# Editing a helical minibinder against a MarR family regulator

The target was a MarR family transcriptional regulator from Alphaproteobacteria: MEFELSGHAGLKLWKQALTNIVFKKGPDLTTRQLSVLLIVFLEPKKHTVRGLAASLNVSKPVITRCIDSLSIQGLVKRVRDEEDRRSVLIQRTVKGAVFLTDFAELIEKSYLENQVKLNNI

The starting design was a 93-residue minibinder: GAEEIYRALAEGMRRYRAEIERALAEAETPEGKEIFRIFLEELGGLEARLRRARGASERRLRKIGDDLAELIRAFAPMTERIRRKEEEERRRQ

Binder helix 2 lay across the target's strand residues K77 and Q91, its R92–T93 loop and the nonpolar V94. Binder helix 3 followed a target helix from V94 and V98 to the acidic D102, E105 and E108.

All structures and binding changes described here are computational predictions, not observations. Each step was compared with the parent, the best design up to that point.

## Step 1

The edits were E to D at position 41 and E to F at position 42. E41 had contacted target Q91 and R92, while E42 had paired with target K77 and hydrogen-bonded to the V94 backbone. The variant came out behind in the prediction. D41 kept only the R92 salt bridge, and F42 packed against T93 and V94. Losing polar bonds probably cost more than the ring supplied.

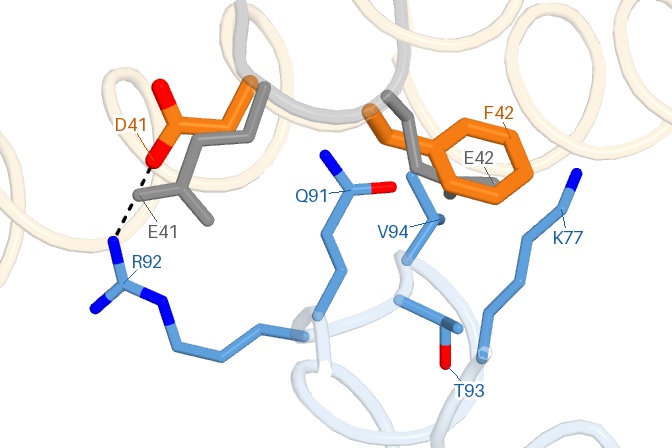
E42F and E41D near target K77 and Q91–V94, with old side chains gray, new ones orange and target residues blue. Each close-up shows one of several predicted models, with close polar atoms joined by dashes; only those that persist from model to model count as bonds in the text.

## Step 2

Helix 3 received L to Q at position 71 and R to P at position 81. L71 had rested on target V94, and R81 had bridged to D102 and E105. Binding was predicted to be greatly impaired, and no reliable pose emerged. Proline may have distorted the helix, while glutamine suits a nonpolar contact poorly.

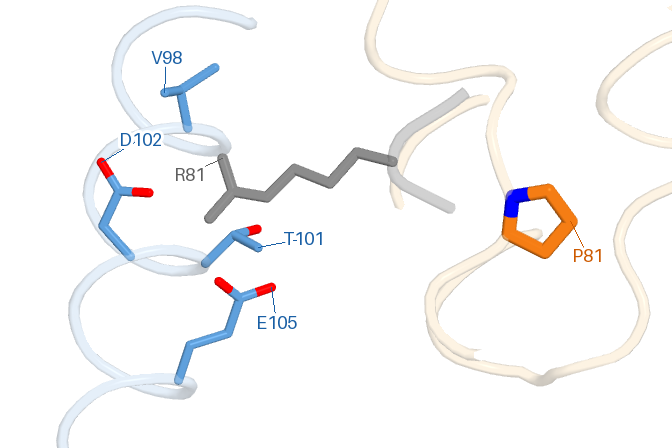
R81P laid onto the parent's pose, near target T101, D102 and E105.

## Step 3

E to V at position 41 accompanied M to I at position 78. The glutamate had bonded to target Q91 and R92, and the methionine had lain against V98. The pair was predicted to impair binding. I78 still met V98, but V41 merely packed on Q91, suggesting that the missing polar bonds mattered.

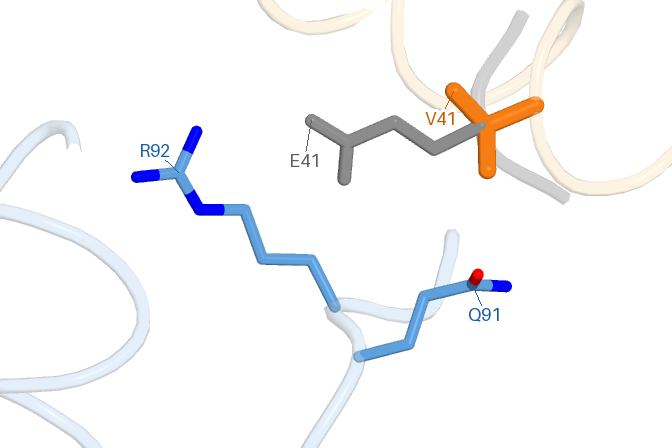
E41V beside target Q91 and R92.

## Step 4

The edits were I to Q at position 38 and A to N at position 48. I38 had nestled among target F41, R92, T93, V94 and A97, whereas A48 only grazed E82. The prediction put the variant far behind, without a dependable pose. An amide may have been ill suited to the largely nonpolar surroundings of position 38.

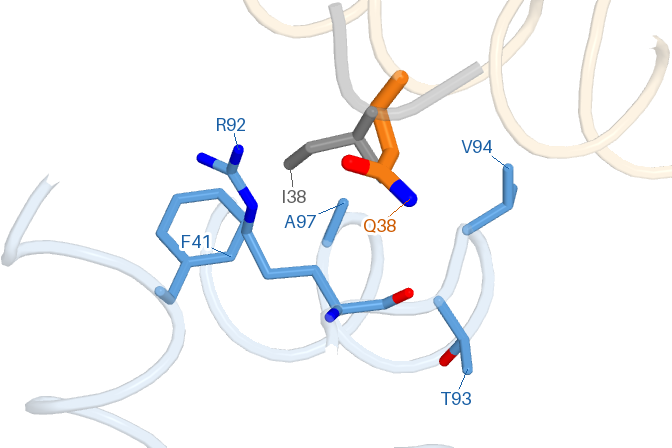
I38Q among target F41, R92, T93, V94 and A97.

## Step 5

E to L at position 41 and R to M at position 81 replaced the partners of target R92 and of D102 and E105, respectively. A large impairment of binding was predicted. The model could not place the binder confidently, perhaps because both helices lost salt bridges at once.

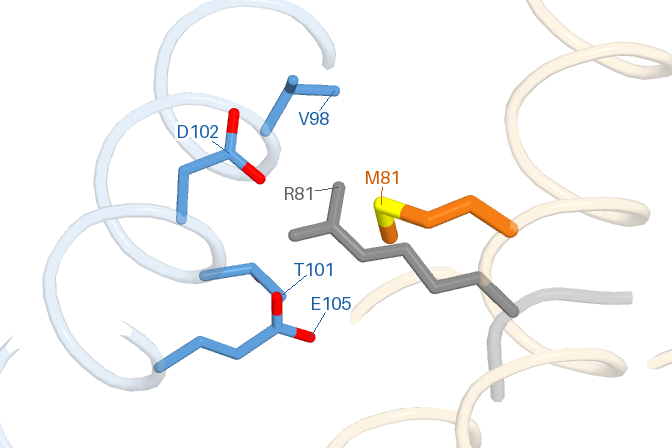
R81M near target T101, D102 and E105.

## Step 6

L to I at position 71 was combined with A to Y at position 74. L71 had packed against target V94, which A74 scarcely reached. This variant came out ahead in the prediction and became the parent. I71 only brushed V94, but Y74 spread over V94, K95 and V98. The ring probably covered surface that alanine had left open, although neither edit was tested alone.

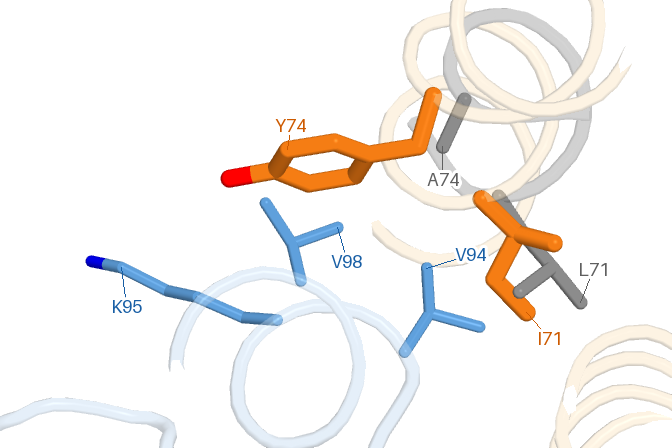
A74Y and L71I beside target V94, K95 and V98.

## Step 7

The edits were F to K at position 39 and K to R at position 85. F39 had contacted target V94, and K85 had paired with E108. The variant fell far behind in the prediction, and its pose was uncertain. Because arginine preserved the charge at 85, lysine beside the nonpolar V94 seemed the likelier cause.

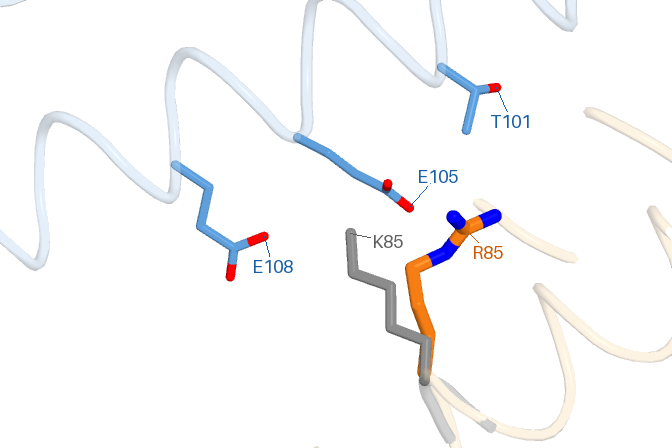
K85R laid onto the parent's pose, near target E105 and E108.

## Step 8

E to L at position 42 came with R to N at position 81. E42 had bonded to target K77 and the V94 backbone, and R81 to D102 and E105. Together the edits were predicted to impair binding severely. No trustworthy pose was found, plausibly because leucine cannot make glutamate's bonds and asparagine lacks arginine's reach.

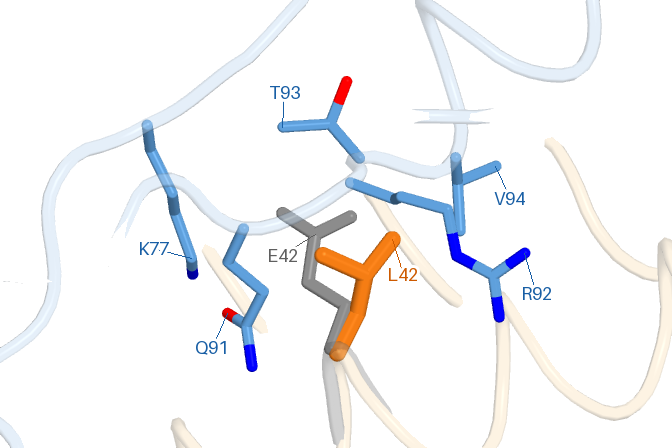
E42L laid onto the parent's pose, near target K77, T93 and V94.

## Step 9

Leucine entered twice, as I to L at position 38 and Y to L at position 74. I38 had touched target F41, R92, T93 and A97, while Y74 had covered V94, K95 and V98. The prediction left this design well behind. L74 kept the same partners, but L38 lost F41 and A97 while touching V94, and binder E41 lost its bonds to Q91 and R92. Shape appeared to matter beyond hydrophobicity.

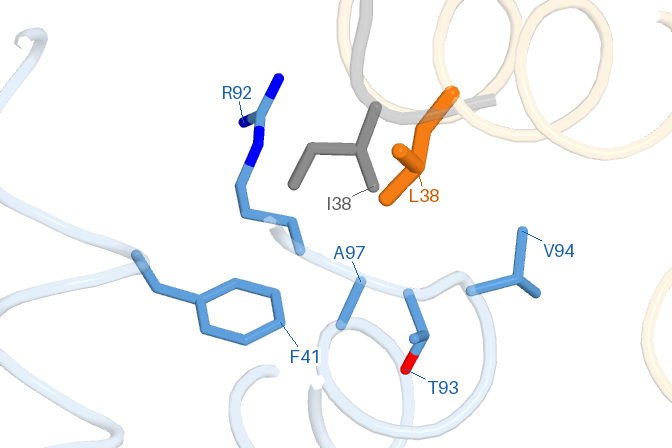
I38L among target F41, R92, T93, V94 and A97.

## Step 10

Helix 2 received E to D at position 34 and G to S at position 45. E34 had paired with target R92, and G45 had made no lasting contact. The edits were predicted to improve binding, and both passed into the new parent. D34 kept the salt bridge, S45 hydrogen-bonded to Q91, and binder M78 gained contact with T101. The added bond may have helped, as may replacing a flexible glycine within a helix.

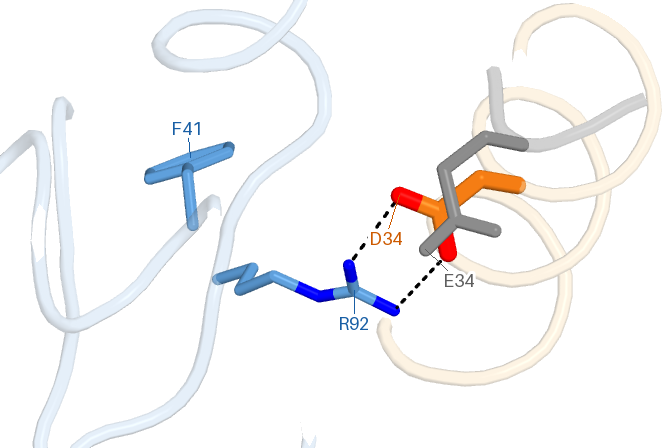
E34D near target F41 and R92.

## Step 11

The edits were I to N at position 38 and F to W at position 39. Both old residues had touched target V94, with I38 also reaching across to F41 and A97. The result came out behind in the prediction. N38 touched R92 and hydrogen-bonded to the T93 backbone, and W39 stayed on V94, which binder Y74 no longer met. The new bond apparently did not repay the lost packing.

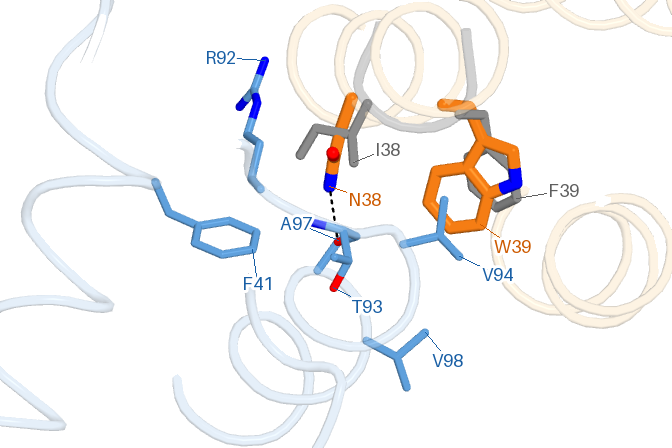
I38N and F39W near target F41, R92, T93, V94 and A97.

## Step 12

D to M at position 34 was paired with I to R at position 38. D34 had bridged to target R92, and I38 had packed against it and its neighbors. Predicted binding was greatly impaired, with no convincing pose. Removing an acid and adding a positive charge beside R92 probably turned attraction into repulsion.

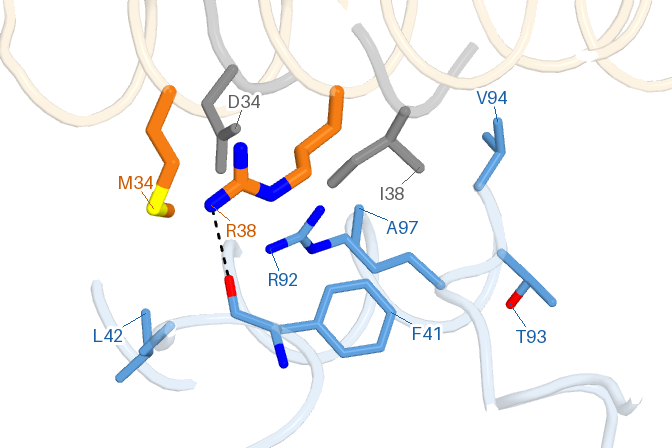
I38R and D34M near target F41, L42, R92, V94 and A97.

## Step 13

I to P at position 38 and K to E at position 85 altered the residues facing the target's F41–A97 patch and E108, respectively. The variant came out far behind in the prediction. P38 retained only R92 and A97, binder D34 lost its salt bridge, and E85 sat near the like-charged E105. Reduced packing and repulsion probably both contributed.

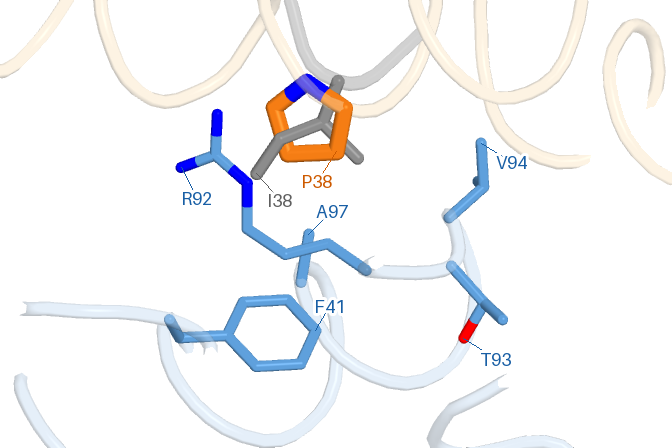
I38P among target F41, R92, T93, V94 and A97.

## Step 14

The edits were I to L at position 38 and R to Q at position 52. I38 had occupied its usual patch, and R52 had lain near the target's like-charged R85. The model predicted a large impairment of binding. Q52 made no steady contact, L38 again missed F41 and A97, and binder S45 lost its bond to Q91. The echo of step 9 pointed toward a poor fit for leucine.

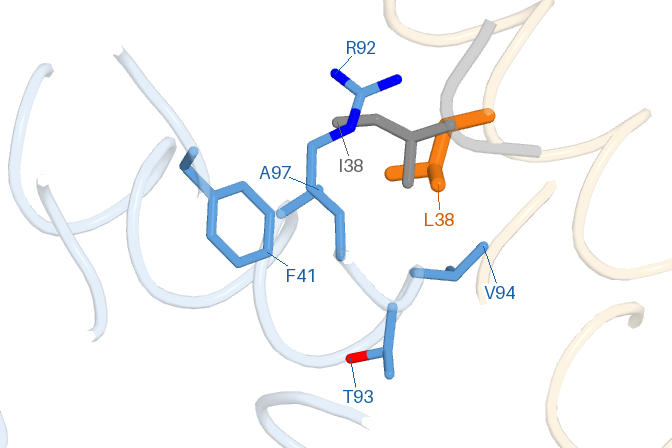
I38L beside target F41, R92, T93, V94 and A97.

## Step 15

Y to W at position 74 accompanied K to E at position 85. Y74 had covered target V94 and V98, and K85 had bridged to E108. These edits were predicted to impair binding. W74 kept both valine contacts, whereas E85 gave up the bridge and approached E105, making charge reversal the more evident explanation.

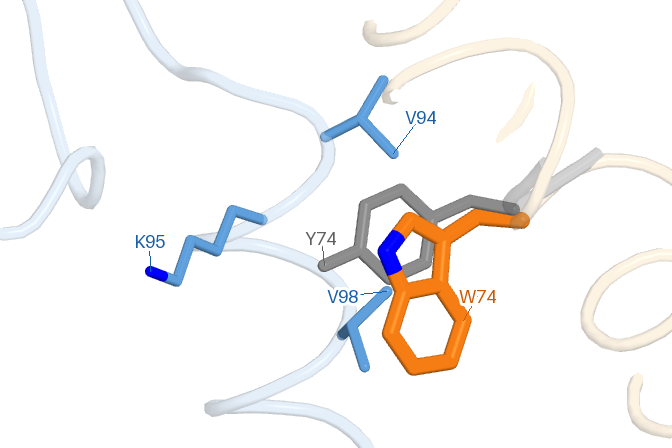
Y74W beside target V94, K95 and V98.

## Step 16

F to N at position 39 and Y to Q at position 74 replaced two rings that had rested on target V94. In the prediction, the design came out far behind. N39 still touched V94, but Q74 had no stable partner, and binder R52 pressed against target R80. Losing nonpolar cover may have let the binder shift.

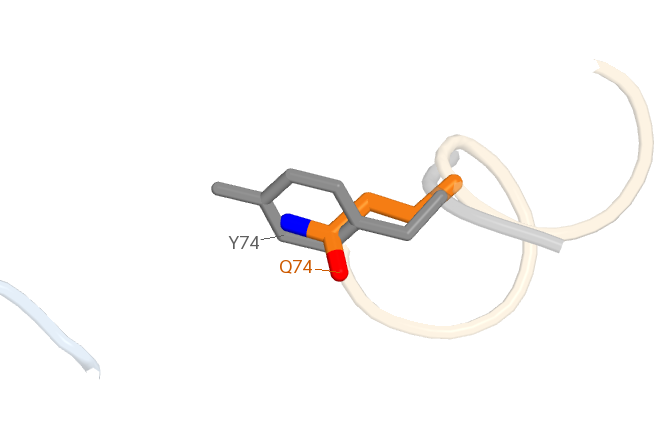
Y74Q with the parent laid onto the new pose, where no target residue is close enough to be drawn.

## Step 17

The edits were R to E at position 52 and R to F at position 81. R52 had been near target R85, while R81 had touched T101 and paired with D102 and E105. Predicted binding was essentially unchanged, and the parent was retained. E52 made no lasting contact, F81 packed on T101 and E105, and binder K85 gained a bridge to E105. These gains, with relief of repulsion at 52, may have offset the lost salt bridges.

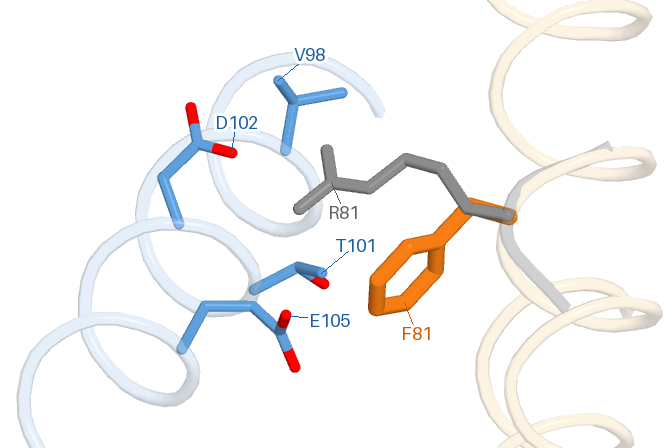
R81F near target T101, D102 and E105.

## Step 18

F to V at position 39 came with E to Y at position 41. The old residues had contacted target V94 and R92, respectively. Binding was predicted to be strongly impaired. V39 still met V94, but Y41 only skimmed Q91. Binder E42 and S45 lost their hydrogen bonds and Y74 left V98, suggesting a disturbance across both helices.

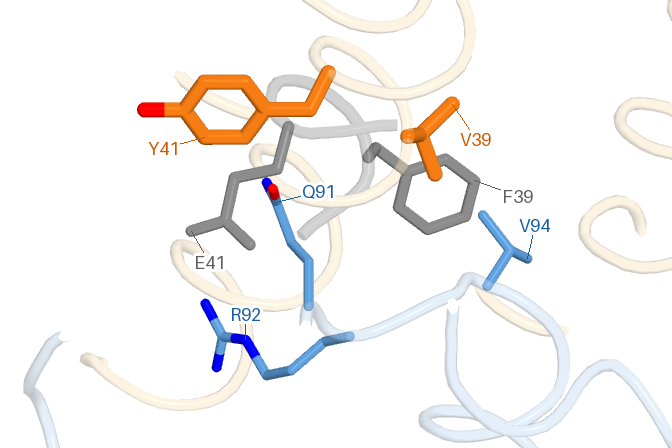
E41Y and F39V near target Q91, R92 and V94.

## Step 19

The edits were D to A at position 34 and R to K at position 81. D34 had paired with target R92, and R81 had engaged T101, D102 and E105. The prediction placed the variant behind the parent. K81 kept both salt bridges but lost T101, and A34 made no steady contact. Either loss could have been responsible.

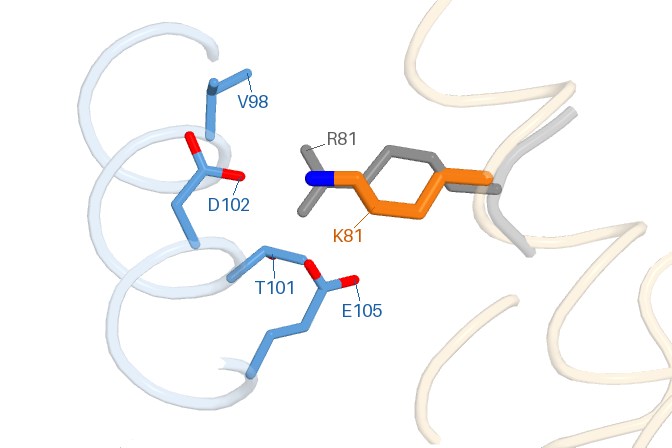
R81K near target T101, D102 and E105.

## The final design

The best design was the one from step 10: GAEEIYRALAEGMRRYRAEIERALAEAETPEGKDIFRIFLEELGSLEARLRRARGASERRLRKIGDDLAEIIRYFAPMTERIRRKEEEERRRQ

It carried E to D at position 34, G to S at 45, L to I at 71 and A to Y at 74. It came out far ahead of the start in the prediction, with a confidently modelled interface.

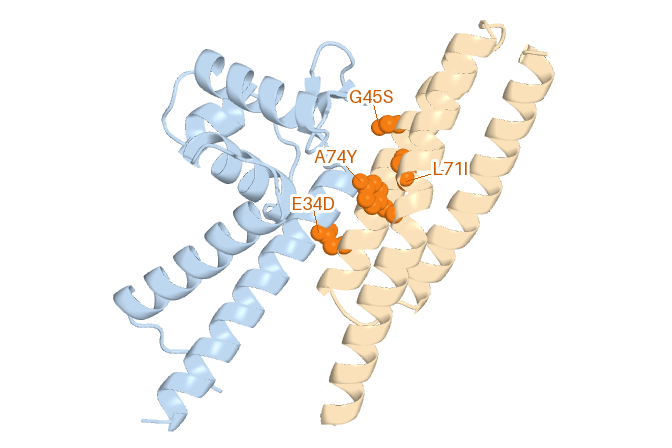
The final complex, with the target pale blue, the binder pale orange and side chains differing from the start as orange spheres.

## What the target wants from a binder

Because edits came in pairs, preferences at single positions remain inferences. The predictions favored a nonpolar core around target V94 and V98, built from binder I38, F39, I71, Y74 and M78. Isoleucine at 38 also reached target F41 and A97, and every variant replacing it fell behind. Tyrosine was the best-supported choice at 74.

Around this core, the predictions favored acids at binder positions 34 and 41 for target R92, glutamate at 42 for K77 and the V94 backbone, and serine at 45 for Q91. Binder R81 and K85 complemented the target's D102, E105 and E108, although phenylalanine at 81 was tolerated alongside glutamate at 52.

They disfavored proline in the contact helices, polar or charged replacements in the core, loss of the acids on helix 2, and a negative charge at binder position 85.